# Redesigning an antibody Fv against ribonuclease P protein

The target is the ribonuclease P protein component from Gammaproteobacteria: MSAQTYGKTLRLLSPGDFKQVFDKATFRAPHQHFMLLACSNGLEHPRLGLVISKKNVRHAVNRNRIKRQVREYFRLHQQELPAIDCIFLARRGLDQVDSPTLVKQLQAQFKRLSKKALRDNP

The starting Fv, numbered sequentially along each chain: VH: QVQLQQSGAELMNPGASVKISCKSTGYNVTLYYIEWVKQRPGHGLEWMGEIKELYGWLNHNEKFKGKAIFTADASSNTAYMELSSLTSEDSAVYYCARRHTPGGKLEEYWGQGTLVTVSA VL: DVLMTQTPLSLPVSLGDQASISCRSSQTLLHTNGENFFEWYLQKPGQSPKLLIYKGSNRYSGVPDRVSGSGSGTDFTLKISRVEAEDLGVYYCFQNLHWGKTFGGGTKLEIK

In silico complex, binder last:
């Protein structure tokens, strides 16, 4: 069932997609090890982009692991989110966070982001 | 009042590395997109890549991935580009530019350019 | 990579002439937000490039009214209603929507 797949329609695909979120970042949900930035997108579903730099997560195996975890979370919870373009930004120490903890943190921060987005888009 | 001051011209041997600096006045350089552009003598402009250090954002022209490394340092208010394994193809003027879109209005400033010459 | 094709490559003019420069992109530059991620630059000999137009049609600060940009998606035009000496140089189009952001090959605006 494609309603919970993470296909191209759910991804920020171009640098322009990222630039718009960065420039308009109306909704922010900061955390010690990552940040969520978002803006309304005018679509009927949310989209996700990832910025996981070598500066913040040194080893590629960890960057790929984190990418999979965040994408999996987003794929499974996409129907709980308003129509926003969202960027997940890694911060230092993220590679030391275990999977159950990261899932809890993602849940908390996406909920916070959603609350801010729904308040401003009645 | 915003200026980008690039480091001076470099004469380099083949196979060497060079690090070009781009020092900003005003607000911290890590808050902006810093673009890097190459121009060989008698040629057009070629976009190399960009960094927005605050967000860990890097975007490379695929041609320069592995050739150019972009960094930015808040304490010195300076962006850098390092070129490795220099060849005559790397002889060019290199520009940095600072971009920011406050309130939807673009602000953009360019450095003066840095000439890199790789001896044959 | 997105190809940015400028025409003409050279545009000889007399001062006071109207000038028109075209740029075609191999992919649409119109973002779903309704904005074109397309810019025009001018580079004079020995100088850094200077931004003239952003988002396809917005004049950058300090750019005179005689310089205008138009078009959307894949086809963009720069127009100068009355060419002055300060308009001479090489014009570049630029896309900043897609990976591998791309300049066009340039159009030299020069005196006949």
């Amino acid at each position: 069932m494609s309603a919970q797949t993470y296909g191209k329609t759910l991804r920020l695909l171009s640098p322009g997609d990222f630039k718009q979120v960065f420039d308009k970042a109306t909704f922010r949900a900061p955390h010690q090890h990552f940040m969520l930035l978002a803006c309304s997108n005018g679509l009927e579903h949310p989209r996700l982009g990832l910025v996981i730099s070598k500066k913040n997560v040194r080893h590629a195996v960890n960057r790929n692991r984190i990418k999979r975890q965040v994408r999996e979370y987003f794929r499974l919870h996409q129907q709980e989110l308003p129509a926003i373009d969202c960027i997940f930004l890694a911060r230092r120490g993220l590679d030391q966070v275990d999977s159950p903890t990261l899932v809890k943190q993602l849940q908390a921060q996406f909920k916070r982001l959603s609350k801010k987005a729904l308040r401003d888009n009645p | 009042q915003v200026q980008l001051q690039q480091s001076g011209a470099e004469l380099m041997n083949p196979g060497a590395s060079v690090k070009i600096s781009c020092k900003s006045t005003g607000y911290n350089v890590t808050l902006y997109y810093i673009e890097w552009v190459k121009q060989r003598p008698g040629h057009g402009l070629e976009w190399m890549g960009e960094i927005k250090e605050l967000y860990g954002w890097l975007n490379h022209n695929e041609k320069f991935k592995g050739k150019a490394i972009f960094t930015a340092d808040a304490s010195s208010n300076t962006a850098y580009m390092e070129l490795s394994s220099l060849t005559s193809e790397d002889s060019a003027v290199y520009y940095c530019a600072r971009r920011h879109t406050p309130g939807g209005k673009l602000e953009e400033y360019w450095g003066q350019g840095t000439l890199v010459t790789v001896s044959a | 990579d997105v190809l940015m094709t400028q025409t003409p490559l050279s545009l000889p003019v007399s001062l006071g002439d109207q000038a028109s420069i075209s740029c075609r992109s191999s992919q649409t530059l119109l973002h779903t937000n309704g904005e074109n991620f397309f810019e025009w630059y001018l580079q004079k000999p020995g100088q850094s490039p200077k931004l003239l137009i952003y988002k396809g049609s917005n004049r950058y600060s300090g750019v005179p009214d005689r310089v205008s940009g138009s078009g959307s998606g894949t086809d963009f035009t720069l127009k100068i209603s009355r060419v002055e000496a300060e308009d001479l140089g090489v014009y570049y189009c630029f896309q900043n929507l897609h990976w591998g952001k791309t300049f066009g090959g340039g159009t030299k605006l020069e005196i006949k």

All structures and effects here come from computational prediction, and none has been confirmed by experiment.

## VL N58→T

What does threonine do in place of this CDR-L2 asparagine? Predicted binding is stronger, and the change is kept. Neither residue makes lasting contact with the target, so the contacts leave the gain unexplained.

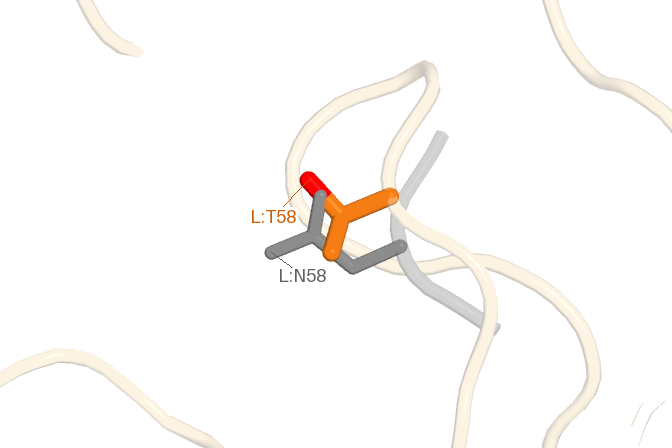
VL N58→T, with the old side chain gray and the new one orange; target residues, blue in close-ups, are too distant to appear here. Throughout, dashed lines are the polar contacts of just the one model drawn; only those that persist from model to model count as bonds in the text.

## VL N96→F

How does an aromatic ring fare in CDR-L3? It outperforms the parent sequence in silico and is carried forward. The asparagine only grazed target G16, whereas phenylalanine rests against target K19, whose long hydrocarbon stem can suit a ring. VL H31 also gains contact with target Q20, and VL W99 with target F18, suggesting a snugger fit nearby.

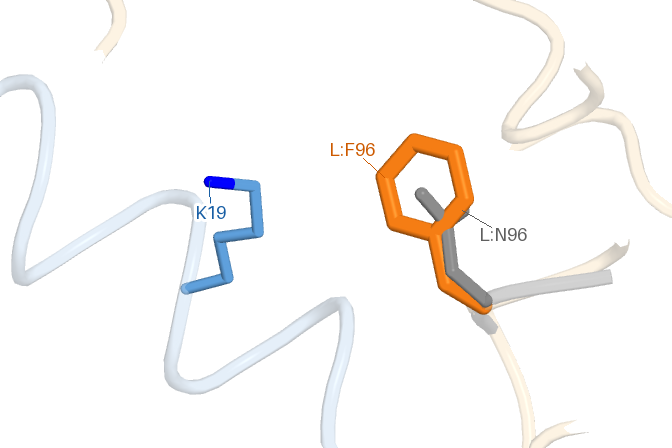
VL N96→F beside target K19.

## VL K101→H

What if this CDR-L3 lysine becomes histidine? Computed binding goes up sharply, and the change joins the parent sequence. Lysine hardly reached target P15, while histidine lies against it and hydrogen-bonds to target K19.

VH E50 now forms a salt bridge with that same lysine, and VH Y33 gains contact with target F22 and a hydrogen bond to target D23. In exchange, VH W57 loses target V51, VL W99 loses target F18, and VL F96 eases away from target K19. Replacing a positive charge with a mostly neutral ring plausibly lets the target's lysine settle among polar partners.

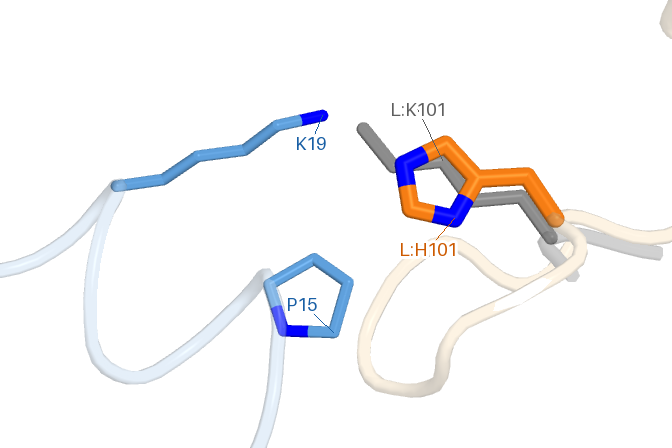
VL K101→H with target P15 and K19.

## VH G56→S

Does a small polar side chain matter at this CDR-H2 glycine? Predicted binding is essentially unchanged, so glycine stays. It only skimmed target V51 and S53, while serine hydrogen-bonds to target N56. VH Y55 gains a hydrogen bond to target R28, but VH Y33 loses contact with target F22. The gains and the loss may simply cancel.

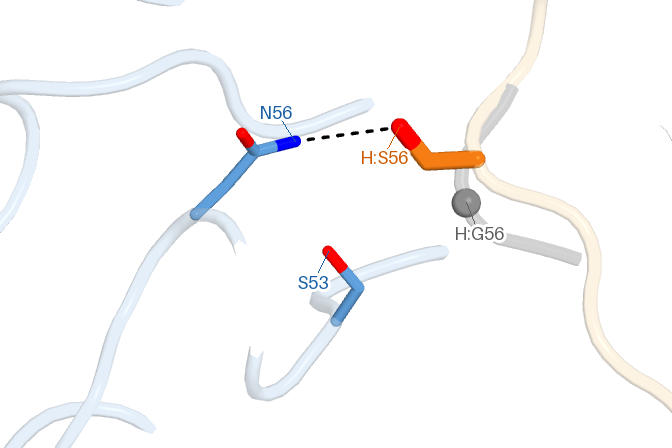
VH G56→S near target S53 and N56.

## VL H98→E

How does an acid do at this CDR-L3 position? It comes out behind in the prediction and is dropped. Histidine brushed target P15, and glutamate brushes target S14 and P15. Such faint contacts explain little, though the new charge finds no partner.

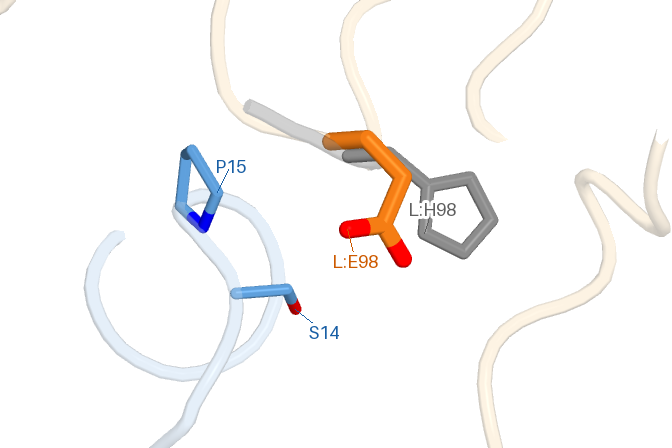
VL H98→E near target S14 and P15.

## VL L97→V

Can valine stand in for leucine in CDR-L3? The change is expected to reduce affinity greatly. The backbone of VL L97 hydrogen-bonds to target S14 and to the backbone of target G16, and with valine only the G16 bond survives. Valine branches right next to the main chain, which may disturb the loop shape needed to make both.

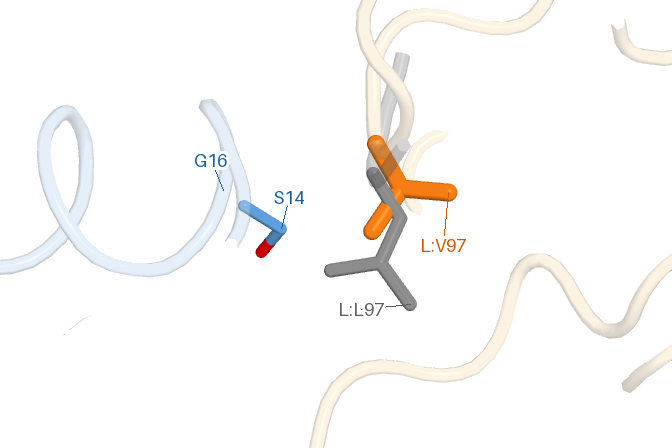
VL L97→V with target S14 and G16.

## VH Y33→H

What happens with a smaller ring at this CDR-H1 position? Predicted binding is much weaker. Like tyrosine, histidine sits against target K19 and F22, but it lacks the hydrogen bond to target D23. New contacts from VH E53 to target K55 and from VH W57 to target V51 do not make up the difference. The long reach of the tyrosine hydroxyl seems to matter.

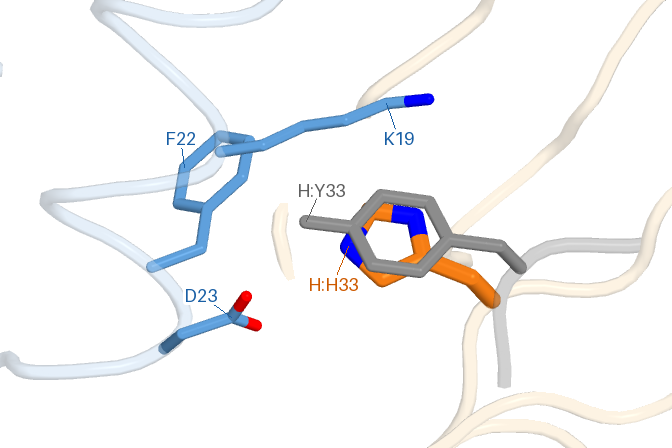
VH Y33→H with target K19, F22 and D23.

## VL L97→Q

And glutamine in place of the CDR-L3 leucine? It underperforms the parent sequence in silico, though less severely than valine. This time the backbone hydrogen bond to target S14 remains and the one to target G16 disappears, while VL H31 gains contact with target D17. Each replacement gives up a different bond, which suggests that leucine holds the loop where it can make both.

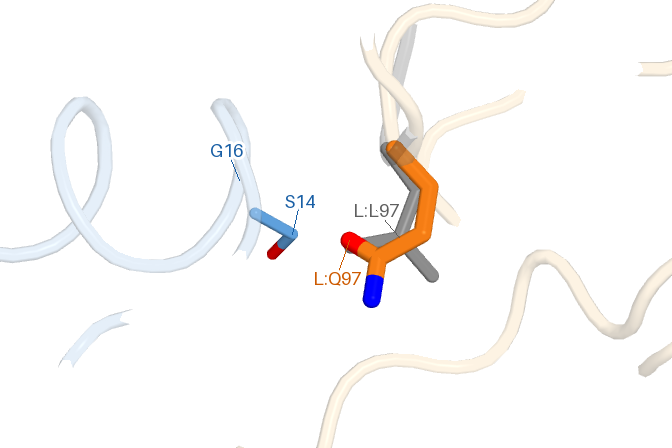
VL L97→Q with target S14 and G16.

## VH G56→V

What does a branched, nonpolar residue do at the CDR-H2 glycine? Computed binding goes down. Valine presses against target S53 and K55, where glycine had little contact, and VH Y33 loses target F22. Serine caused that same loss without a penalty, so valine's bulk or greasiness beside polar residues is the likelier problem.

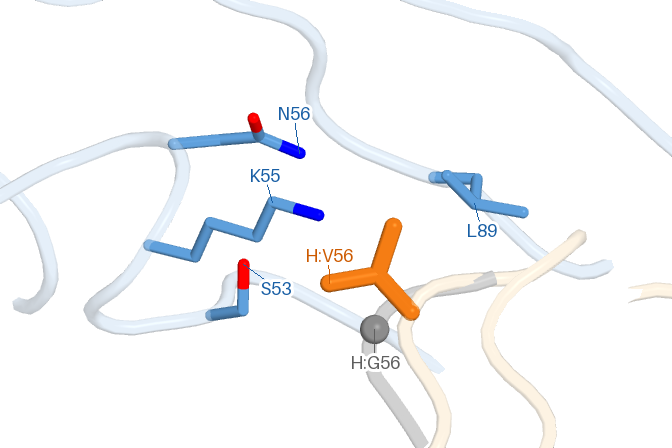
VH G56→V among target S53, K55, N56 and L89.

## VL W99→M

Can methionine do the job of the CDR-L3 tryptophan? Predicted binding is weaker. Tryptophan covers target S14 and P15 and hydrogen-bonds to the backbone of target L13. Methionine keeps only the P15 contact, and VL H31 loses target G16 as well. The site appears to reward a broad ring with a hydrogen-bond donor, and methionine offers neither.

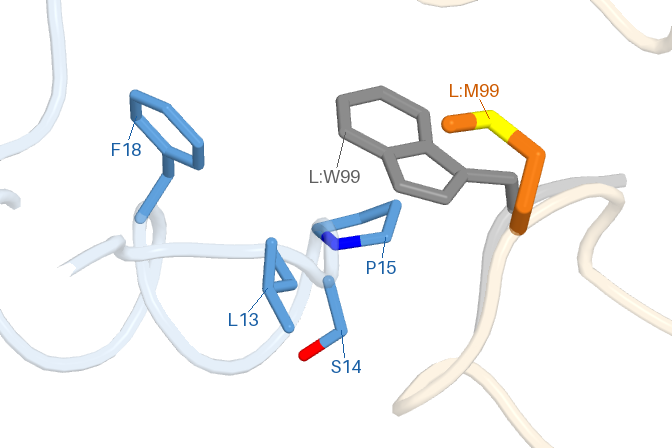
VL W99→M with target L13, S14, P15 and F18.

## VH T101→Y

What about a larger side chain in CDR-H3? It comes out level in the prediction and is not adopted. Threonine scarcely met target D23, whereas tyrosine leans on it, and VH Y33 adds contact there too. Laying more surface against a charged carboxylate, with no new hydrogen bond, apparently earns little.

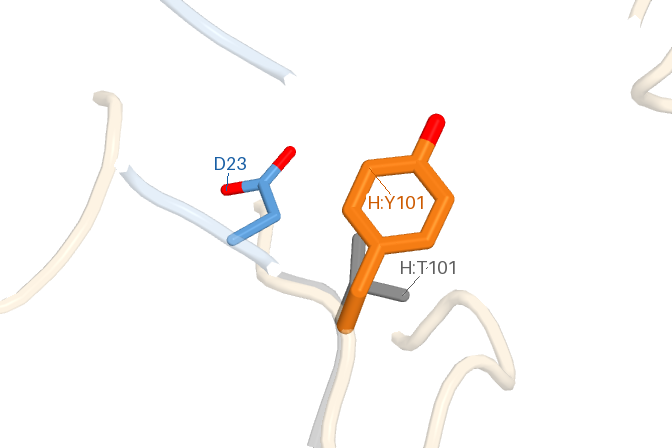
VH T101→Y beside target D23.

## VL F37→Y

Does adding a hydroxyl to this CDR-L1 ring make a difference? Computed binding holds about steady, and phenylalanine is retained. Both rings lie over target G16, although with tyrosine VL H31 loses its contact with target Q20. The shared ring probably does the work, since the hydroxyl picks up no bond to the target.

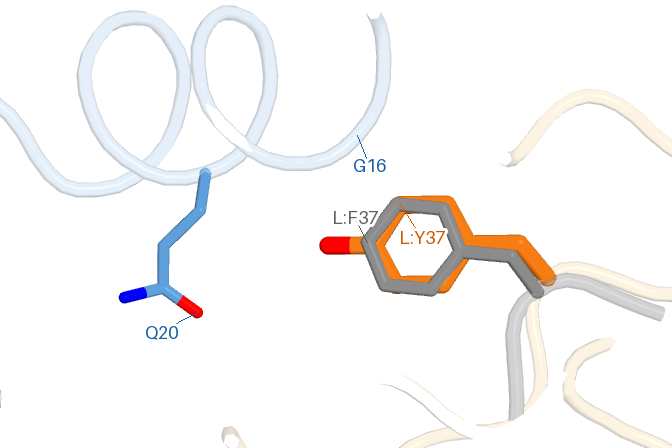
VL F37→Y with target G16 and Q20.

## VL F96→D

How does aspartate compare with the phenylalanine introduced in CDR-L3? It is expected to reduce affinity. In the current parent sequence the ring only lightly touches target P15, G16 and K19, and aspartate does the same, forming no salt bridge with the lysine. VH E53 gains contact with target K55. These contacts don't account for the drop, but both asparagine and aspartate have trailed phenylalanine, hinting that nonpolar bulk supports the loop.

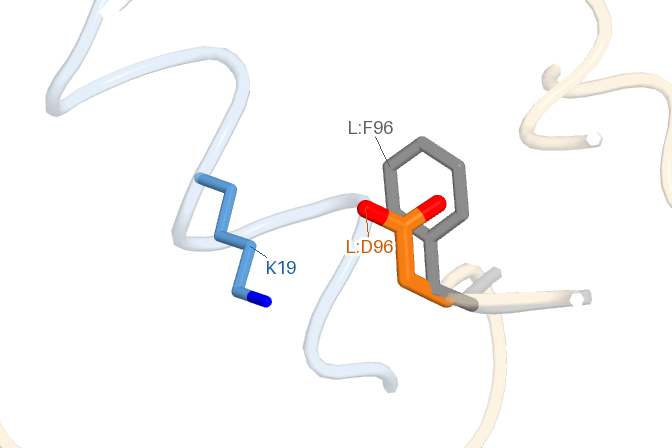
VL F96→D near target K19.

## VH E50→Q

What if this CDR-H2 glutamate becomes its neutral amide? The variant falls far behind in the prediction. Glutamate forms a salt bridge with target K19, which glutamine cannot do despite its similar size. The variant's placement on the target is too uncertain to read contacts from, so blaming the missing charge is an inference.

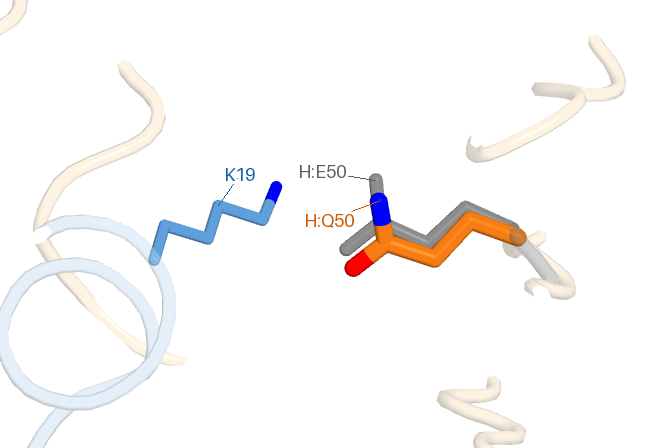
VH E50→Q near target K19, with the variant overlaid on the pose of the parent sequence.

## VH Y33→K

Could lysine take over from the CDR-H1 tyrosine? Computed binding drops steeply, and no reliable arrangement of the complex emerges. Lysine might in principle pair with target D23, but it gives up the ring that lay against target K19 and F22 and brings a positive charge close to K19. Taken with the histidine result, this suggests a need for both the ring and its far-reaching hydroxyl.

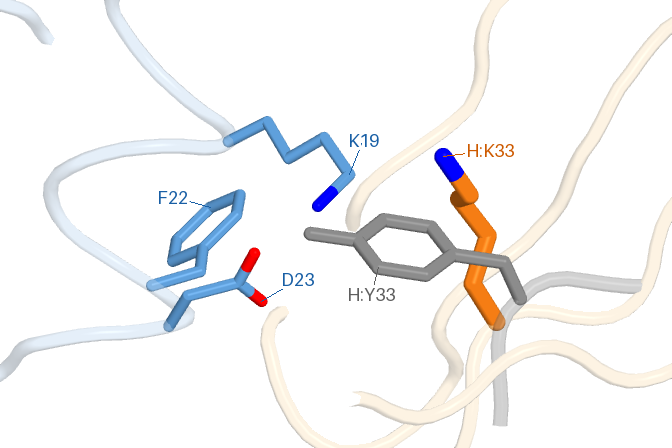
VH Y33→K with target K19, F22 and D23.

## VL H101→E

How does glutamate fare in place of the CDR-L3 histidine? It underperforms by a wide margin in silico. Histidine's contact with target P15 and hydrogen bond to target K19 both vanish as the Fv shifts to a different pose. Glutamate ends up just grazing target K115, and VL H31 loses target G16. With lysine also well behind histidine, this position seems to prefer a polar ring to a full charge of either sign.

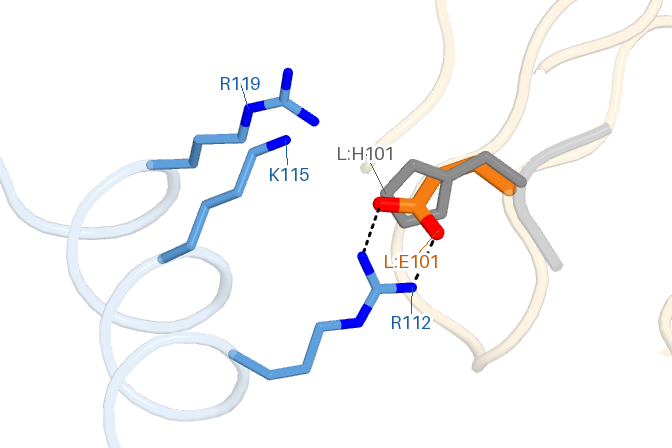
VL H101→E near target R112, K115 and R119, with the parent sequence overlaid on the new pose.

## VL F37→S

What does a small polar residue do in place of the CDR-L1 phenylalanine? Predicted binding is far weaker. The ring covered target G16, while serine makes no consistent contact with the target. Glycine has no side chain to reach across the gap, so the binder probably has to supply the bulk, as phenylalanine and tyrosine both do.

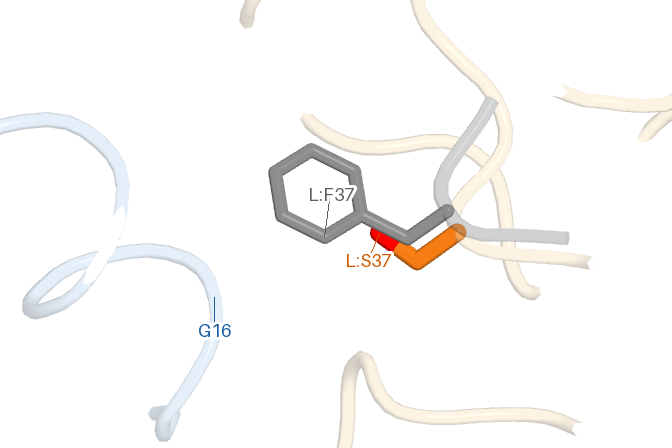
VL F37→S near target G16.

## What the predictions favor

The best design carries VL N58→T/N96→F/K101→H. Its predicted binding is much stronger than that of the starting Fv, and its interface is modelled with confidence.

Its sequence: VH: QVQLQQSGAELMNPGASVKISCKSTGYNVTLYYIEWVKQRPGHGLEWMGEIKELYGWLNHNEKFKGKAIFTADASSNTAYMELSSLTSEDSAVYYCARRHTPGGKLEEYWGQGTLVTVSA VL: DVLMTQTPLSLPVSLGDQASISCRSSQTLLHTNGENFFEWYLQKPGQSPKLLIYKGSTRYSGVPDRVSGSGSGTDFTLKISRVEAEDLGVYYCFQFLHWGHTFGGGTKLEIK

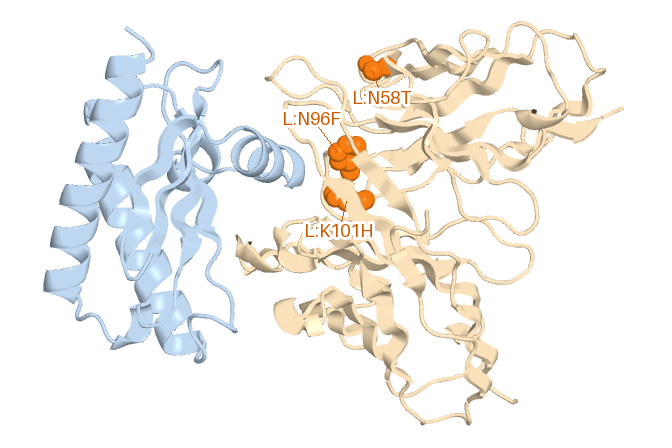
The final complex, with the target pale blue, the Fv pale orange and the changed side chains as orange spheres.

The interface centers on the target helix running from P15 to K24 and the loop just before it. Around target K19, the predictions favor an acid at VH 50 for the salt bridge, histidine at VL 101 for a hydrogen bond and contact with target P15, and tyrosine at VH 33, which also reaches target F22 and D23.

At the start of the helix, they favor leucine at VL 97, with backbone bonds to target S14 and G16, tryptophan at VL 99 across target L13 to P15, and phenylalanine or tyrosine at VL 37 over target G16. Phenylalanine at VL 96 and threonine at VL 58 are also preferred, for less clear reasons.

Other modelled contacts were never varied. VH Y55 and W57 cover the nonpolar patch around target F22, and VL H31 and N33 hydrogen-bond to target D17 and Q20, respectively. VH E53 pairs with target K55, and VL E35 with target K24.

The predictions argue against neutralizing VH E50, replacing the aromatic anchors with smaller or ringless residues, disturbing the backbone bonds of VL L97, or placing valine at VH 56. They also disfavor acids at VL 96, 98 and 101, even with target K19 nearby. Extra contacts at VH 56 and 101 bring no predicted gain.